Client: My target is a DUF5615 domain-containing protein from Ferrimicrobium, or possibly one domain of it. Where does my 73-residue minibinder sit on it?

Target sequence: MQFVVDAQLPPALARWITCQGYDALHLIDLGMLGAKDQEIWALGRHEGSIIVSKDSDFAALSLSDNQGPPVLWLRLANCRTPELIRILTPLWPLAIDRLTDGEKLVELRG

Starting binder: QLRIRPEPDDDEPEGVFVTGNALFLRVRPPTDNPGLSVYVTRRYQAEDPSEAEAMFRRLVAENGFRPWTLEEI

In silico complex, binder last:
């Protein structure tokens, strides 16, 4: 199970996901900060990577394309990285269980 | 055309949504911590509108959603 973290989220989130025991890259690590949503979508589909984003556009893509990559949609208030990690910590095991079960769109709401 | 919305507002996102012959089930899986909010959305594909309506009614019943108000589109 591997993750691609969208440009709107901090690179430290990808590092935190790696600390949780999963492969994770931020778009900056991939040289893709200027990539369009469809390019990120195609990468996720090709690599079998879960897209992590705050952007509703990836949720909409998930609903319109049943062959696409899984999406972890963070519907959280804007906050600095330490607060983001604090909010995610109790949610992460639940999100992982759903993704492991094969869910294609997992939505975290704070 | 039939559609149902979760009641009463956007803060209760569980429900079944129908667009064409595609159905989307949004649910909150069971958890021991009711303060945490994780939702999943599953897509189901029907072959025609009659199958879509049958799936809609089954998904609503299986998930214990309120008797719905059907909206004609």
């Amino acid at each position: 199970m591997q993750f691609v973290v969208d440009a709107q989220l901090p690179p430290a989130l990808a590092r935190w996901i790696t600390c949780q025991g999963y492969d994770a890259l931020h778009l900056i690590d991939l040289g893709m900060l200027g990539a369009k949503d469809q390019e990120i979508w195609a990468l996720g589909r090709h690599e079998g990577s879960i897209i992590v984003s705050k952007d509703s556009d990836f949720a909409a893509l998930s609903l319109s394309d049943n062959q696409g990559p899984p999406v972890l949609w963070l519907r959280l208030a804007n906050c600095r990285t330490p607060e983001l990690i604090r909010i995610l910590t109790p949610l992460w095991p639940l999100a992982i269980d759903r993704l492991t079960d094969g869910e294609k769109l997992v939505e975290l709401r704070g | 055309q039939l559609r149902i919305r979760p009641e009463p507002d956007d803060d209760e996102p569980e429900g079944v949504f129908v667009t064409g012959n595609a159905l989307f089930l949004r649910v909150r899986p069971p958890t021991d911590n009711p303060g945490l909010s994780v939702y999943v959305t599953r897509r189901y594909q029907a072959e025609d509108p009659s199958e879509a309506e049958a799936m809609f009614r089954r998904l609503v019943a299986e998930n214990g959603f309120r008797p719905w108000t059907l909206e004609e589109i």

Consultant: The binder's third strand pairs with the target strand from Leu105 to Arg109. Its side chains reach the target's helical Pro90, Leu91, Leu94 and Arg98 on one side and Leu63 on the other. All structures and binding effects here are computed predictions, with no experimental measurements behind them.

Client: The first trial is the binder swap R26K. Is it true, as my colleague thinks, that it binds more poorly?

Consultant: No, it is predicted to bind more strongly, and becomes the baseline, the best design so far. Binder Lys26 keeps arginine's salt bridge to target Glu107, close to the target's positive Arg75 and Arg109. Lysine may fit that charged cluster better, though the contacts show no clear gain.

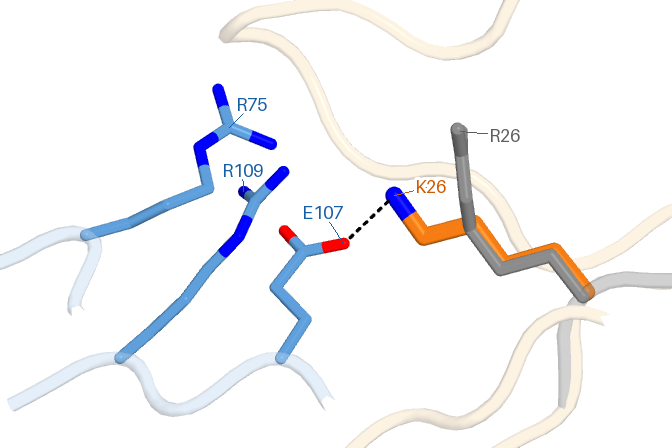
R26K by target Arg75, Glu107 and Arg109, with the old side chain gray, the new one orange and target residues blue. Dashes in these pictures mark polar contacts in a single prediction; some don't hold up in repeat predictions, and the text doesn't count them.

Client: Is binding lost with P29V+R42K?

Consultant: No, the predicted gain is large, and both swaps carry forward. Binder Val29 touches target Leu94 and Arg98, where proline reaches only Arg98. Binder Lys42 stays against target Glu103, here without arginine's salt bridge. Extra hydrophobic contact may help, but the swaps' effects cannot be separated.

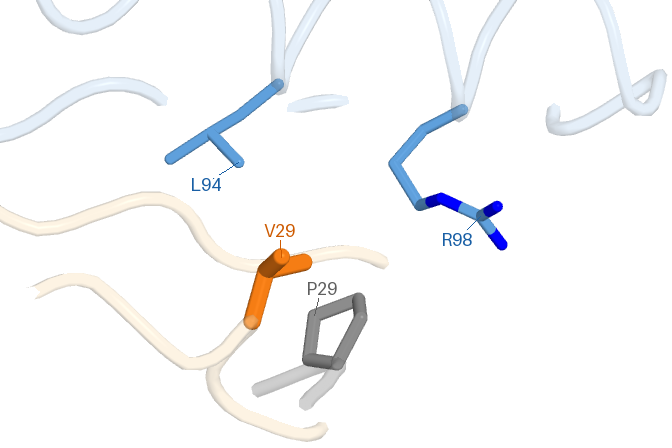
P29V beside target Leu94 and Arg98.

Client: Should we consider D10W+V40H+R43L a downgrade?

Consultant: Yes, a predicted downgrade. Replacing binder Asp10 removes salt bridges to target Arg75 and Arg109, and replacing binder Arg43 removes a hydrogen bond to the backbone of target Leu63. Binder His40 adds contact with target Glu103, but the polar losses may outweigh that.

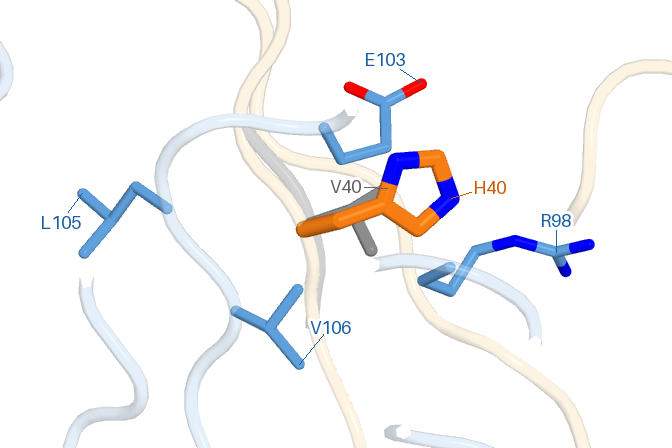
V40H with target Arg98, Glu103, Leu105 and Val106.

Client: Does D9R+D11Y+V29W improve binding?

Consultant: Yes, it is a predicted improvement and the new baseline. Binder Trp29 lies against target Leu94 and Arg98, as valine does, while positions 9 and 11 have no stable contact before or after. Binder Tyr39, Val40 and Ile73 pick up target Glu107, Glu103 and Leu63, respectively. No single swap can claim the gain.

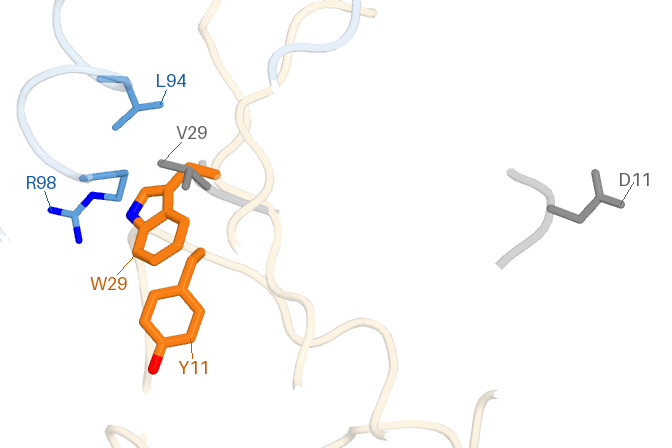
V29W and D11Y with target Leu94 and Arg98.

Client: How does G15S+W29P+V38I alter recognition of the target?

Consultant: Predicted recognition worsens. Binder Pro29 loses target Leu94 and only grazes Arg98. Binder Ile38 adds target Val106 to valine's Leu94 and Leu108, and binder position 15 stays off the interface. Proline offers little surface and suits strands poorly, which may contribute.

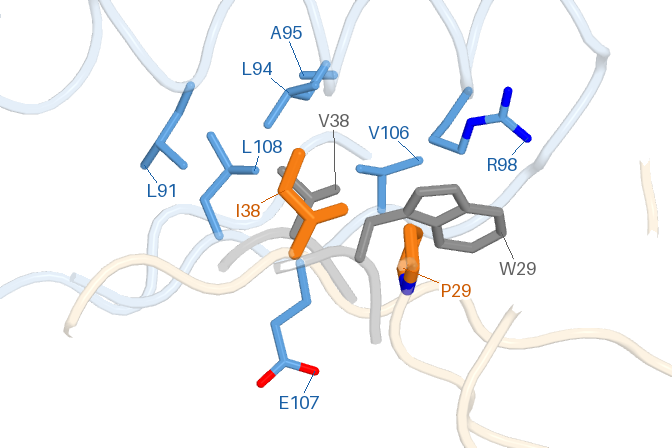
V38I and W29P with target residues including Leu94, Arg98, Val106 and Leu108.

Client: My colleague expects V40I+I73V to bind more poorly than the baseline. Is that so?

Consultant: Yes, the prediction agrees. Binder Ile40 keeps target Arg98 and Glu103 and adds Val106, while binder Val73 still touches target Leu63. These contacts do not explain the decline.

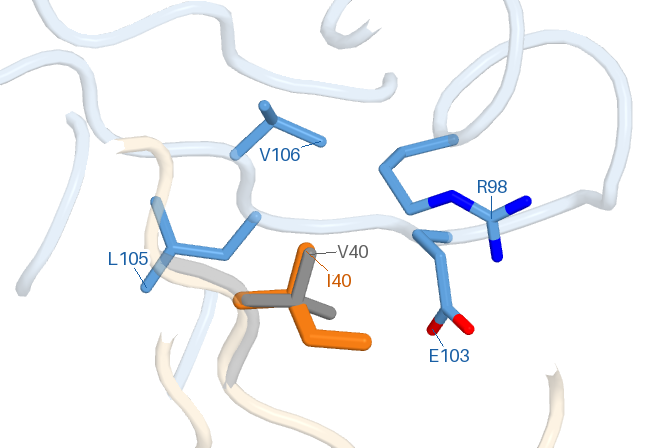
V40I among target Arg98, Glu103, Leu105 and Val106.

Client: Is binding lost with V27L+W29V?

Consultant: No, it is predicted to be preserved, and the baseline stands. Binder Val29 keeps target Arg98 but gives up Leu94, and neither residue at binder position 27 makes a lasting contact. Binder Tyr11 now touches and hydrogen-bonds to target Arg98, possibly compensating. Tryptophan therefore seems replaceable here.

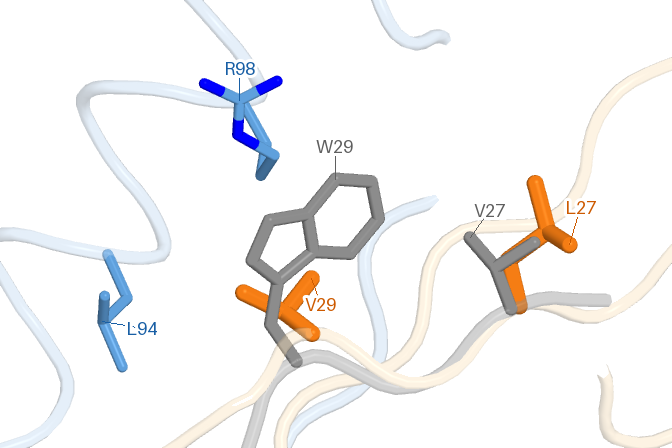
W29V and V27L with target Leu94 and Arg98.

Client: Would you call W29Q+V40F+K42N a downgrade?

Consultant: Yes, a large one in the prediction. Binder Gln29 only brushes target Leu94 and Arg98, and binder Asn42 lacks the salt bridge to target Glu103 that lysine makes in this baseline. Binder Phe40 adds target Val106. Losing hydrophobic cover and a charge pair together is a plausible cause.

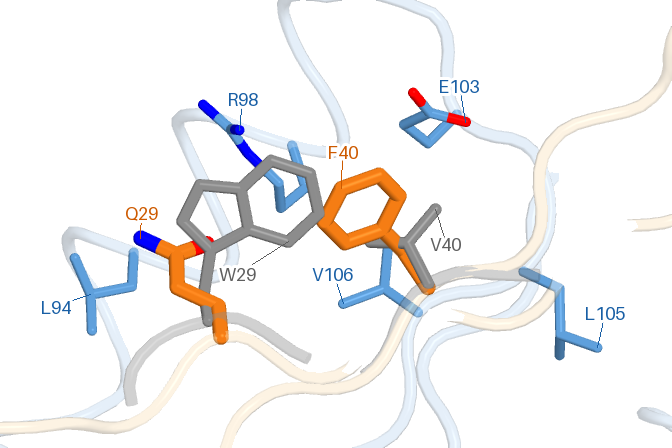
V40F and W29Q with target Leu94, Arg98, Glu103, Leu105 and Val106.

Client: Does F24M+T41V represent an improvement?

Consultant: No, a predicted regression. Binder Met24 touches target Leu63, as phenylalanine does. Binder Val41 retains the backbone hydrogen bond to target Leu105 and also reaches Leu63, which binder Ile73 leaves. So modest a rearrangement gives no clear reason for the loss.

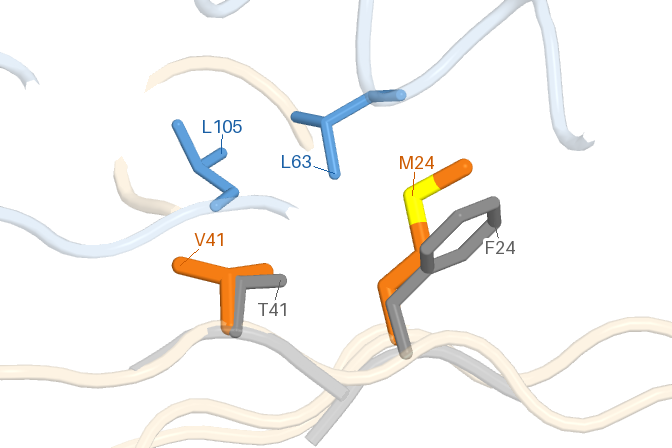
T41V and F24M with target Leu63 and Leu105.

Client: What does K26Y+N33Y+V38E do to recognition?

Consultant: It is predicted to worsen sharply, and the binder cannot be placed reliably, so only the old contacts guide us. Binder Val38 sits against target Leu94 and Leu108, where burying glutamate would probably be costly. Tyrosine also cannot replace binder Lys26's salt bridge to target Glu107. Binder Asn33 has just a glancing contact with target Pro90 to lose.

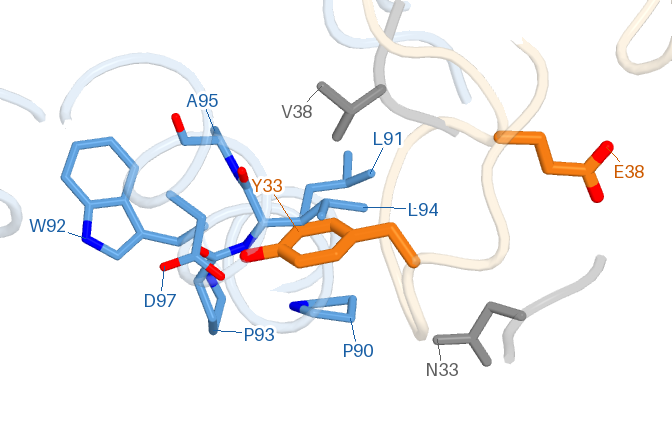
V38E and N33Y, overlaid on the baseline's pose, with target residues including Pro90, Leu91 and Leu94.

Client: My colleague suspects P30V+L36E+R43T weakens binding. What is your opinion?

Consultant: Yes, predicted binding is far weaker. Binder Glu36 puts a charge against the target's nonpolar Pro90 and Leu91 and loses leucine's contact with Gly110. Binder Thr43 loses arginine's hydrogen bond to target Leu63 and its contact with Asn66. Either could hurt, whereas binder position 30 gives up only a faint touch on target Leu94.

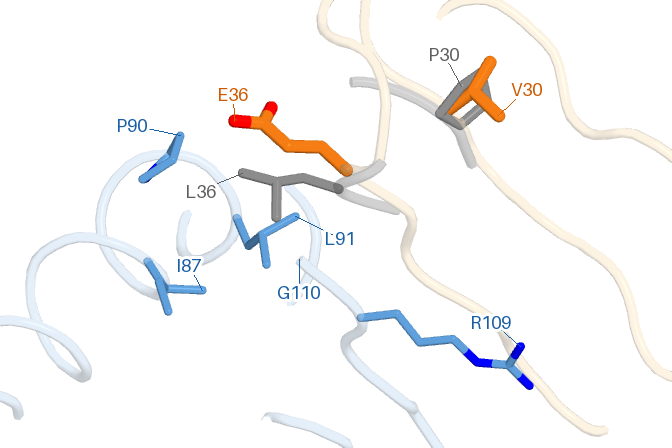
L36E and P30V with target Ile87, Pro90, Leu91, Arg109 and Gly110.

Client: Is binding lost with K26R+V40S?

Consultant: Yes, computed binding declines. Binder Arg26 keeps the bridge to target Glu107, and binder Ser40 keeps valine's partners while adding a hydrogen bond to target Glu103. However, binder Arg43 loses its bond to target Leu63. The result fits the first trial's preference for lysine, though serine may share the blame.

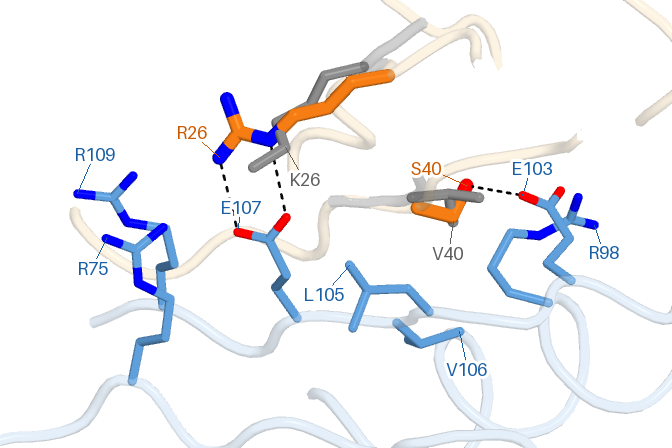
V40S and K26R with target residues including Arg75, Arg98, Glu103 and Glu107.

Client: Should N33R+S37A+W68L count as a downgrade?

Consultant: No, a predicted upgrade, and all three join the baseline. Binder Arg33 rests on target Pro90, which asparagine scarcely reaches. Binder Ala37 keeps the backbone bond to target Arg109, which needs no serine hydroxyl, and binder position 68 has no steady contact either way. Binder Phe17 meets target Leu63 as Ile73 leaves it, and binder Arg43 and Gln45 gain hydrogen bonds to target Ser62 and Asn66, respectively. The benefit may be spread across these changes.

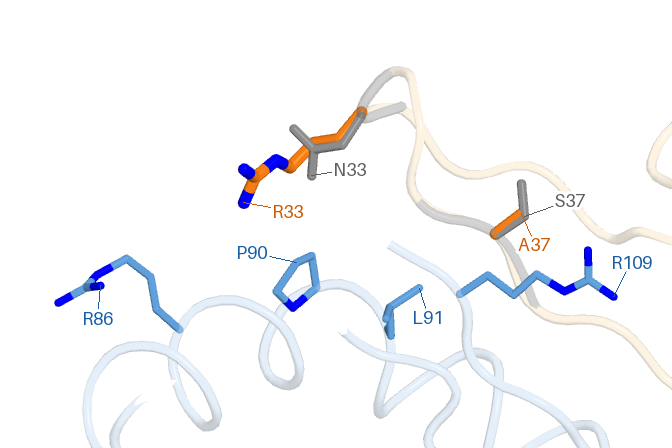
S37A and N33R with target Arg86, Pro90, Leu91 and Arg109.

Client: Is L36M+A37G+I73V an improvement?

Consultant: No, a large predicted regression. Binder Met36 retains target Leu91 and Gly110, and binder Gly37 still pairs with target Arg109, but binder Val73 loses a backbone hydrogen bond to target Arg75. Binder Trp29, Arg33 and Arg43 also let go of target Leu94, Pro90 and Ser62. Flexible glycine or the reshaped side chain at 36 might loosen the fit.

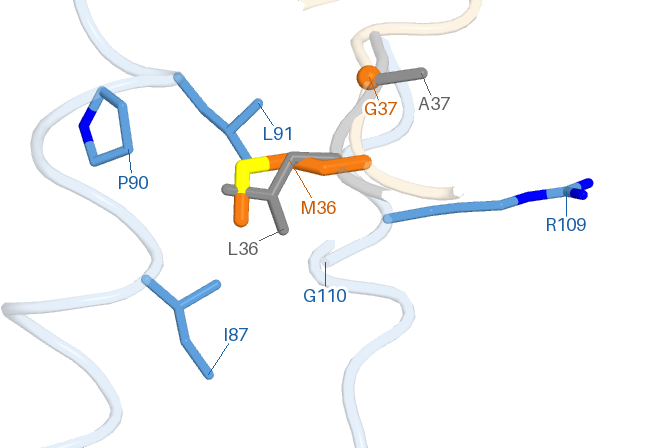
L36M and A37G with target Ile87, Pro90, Leu91, Arg109 and Gly110.

Client: How does L36P+T41I+A46F change recognition?

Consultant: Modelled recognition becomes far worse. Binder Pro36 still meets target Leu91 and Gly110, binder Ile41 still pairs with target Leu105, and binder position 46 stays uninvolved. Yet binder Phe17, Trp29 and Arg33 lose target Leu63, Leu94 and Pro90. Perhaps proline reshapes the loop leading into the pairing strand.

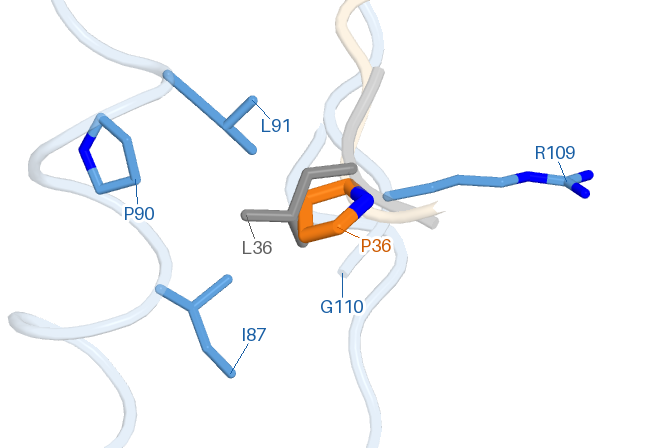
L36P with target Ile87, Pro90, Leu91, Arg109 and Gly110.

Client: Does V16I+N63Y bind more poorly, as my colleague believes?

Consultant: No, predicted binding is comparable, so the baseline stays. Neither binder position engages the target consistently before or after, which probably explains it.

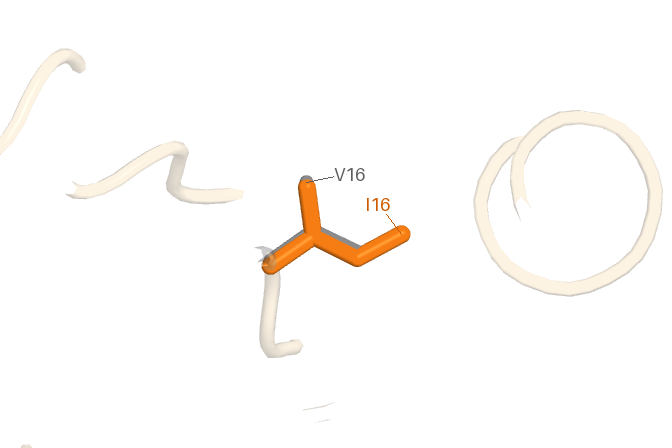
V16I, with no target residue near enough to draw.

Client: Is binding lost with K26R+V38I+K42R?

Consultant: Yes, predicted binding declines steeply. Both arginines retain the lysines' bridges to target Glu107 and Glu103, and binder Ile38 adds target Ala95. But binder Trp29 loses target Leu94, and the hydrogen bonds to target Ser62 and Asn66 disappear. Extra bulk may shift the binder, even though each swap looks conservative.

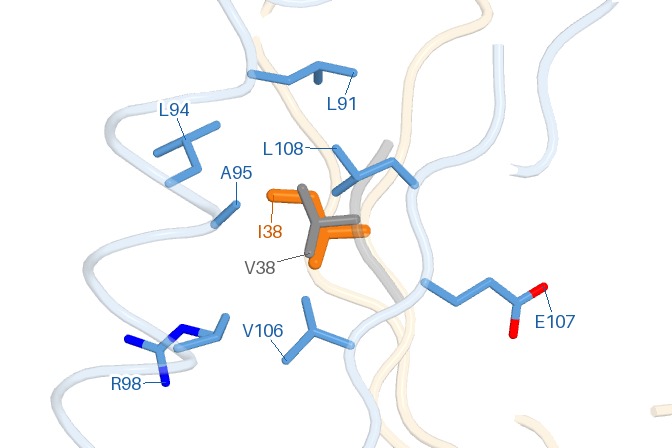
V38I with target residues including Leu94, Ala95 and Leu108.

Client: Should we regard K26R+L36P+T41I as a downgrade?

Consultant: Yes, a large predicted downgrade. Binder Arg26 loses the bridge to target Glu107 while remaining near the target's Arg75 and Arg109, probably leaving repulsion unbalanced. Binder Pro36 and Ile41 keep their predecessors' partners, but as in the earlier trial with both, contacts with target Leu94 and Pro90 vanish.

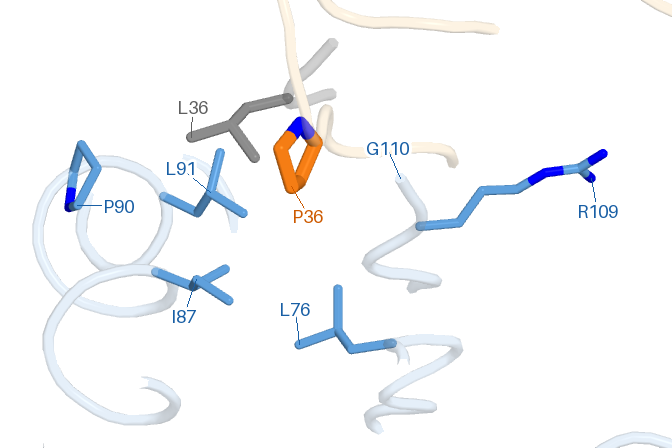
L36P with target residues including Leu76, Pro90, Leu91 and Gly110.

Client: Which design is best overall?

Consultant: The baseline reached with N33R+S37A+W68L, predicted to bind far better than the start, with a confidently modelled interface. In all it carries D9R+D11Y+R26K+P29W+N33R+S37A+R42K+W68L.

Final binder: QLRIRPEPRDYEPEGVFVTGNALFLKVRWPTDRPGLAVYVTKRYQAEDPSEAEAMFRRLVAENGFRPLTLEEI

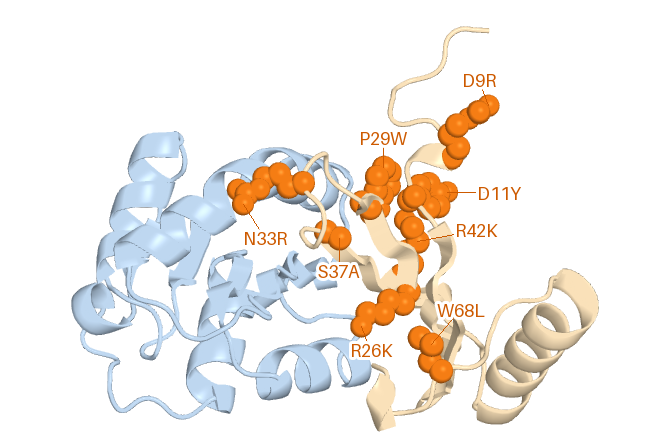
The final complex, with the target pale blue, the binder pale orange and side chains that differ from the start as orange spheres.

Client: What does this target want from a binder?

Consultant: The predictions favor a strand whose positions 37, 39 and 41 pair through their backbones with target Arg109, Glu107 and Leu105. Beside it, they favor hydrophobic cover: binder Leu36 on target Leu91, compact Val38 on target Leu94 and Leu108, Val40 and a tryptophan or valine at 29 by target Arg98, and Phe17 and Phe24 on target Leu63. Around these, they favor binder lysines at 26 and 42 for target Glu107 and Glu103, Arg33 on target Pro90, and Arg43 reaching the backbone of target Ser62 and Leu63.

They disfavor binders with glutamate at 36 or 38, proline at 29 or 36, glycine at 37, isoleucine at 38, or replacements for Val40, Thr41 or Arg43. Only the preference for lysine over arginine at 26 rests on a lone swap, so the rest is inference from contacts and combined changes.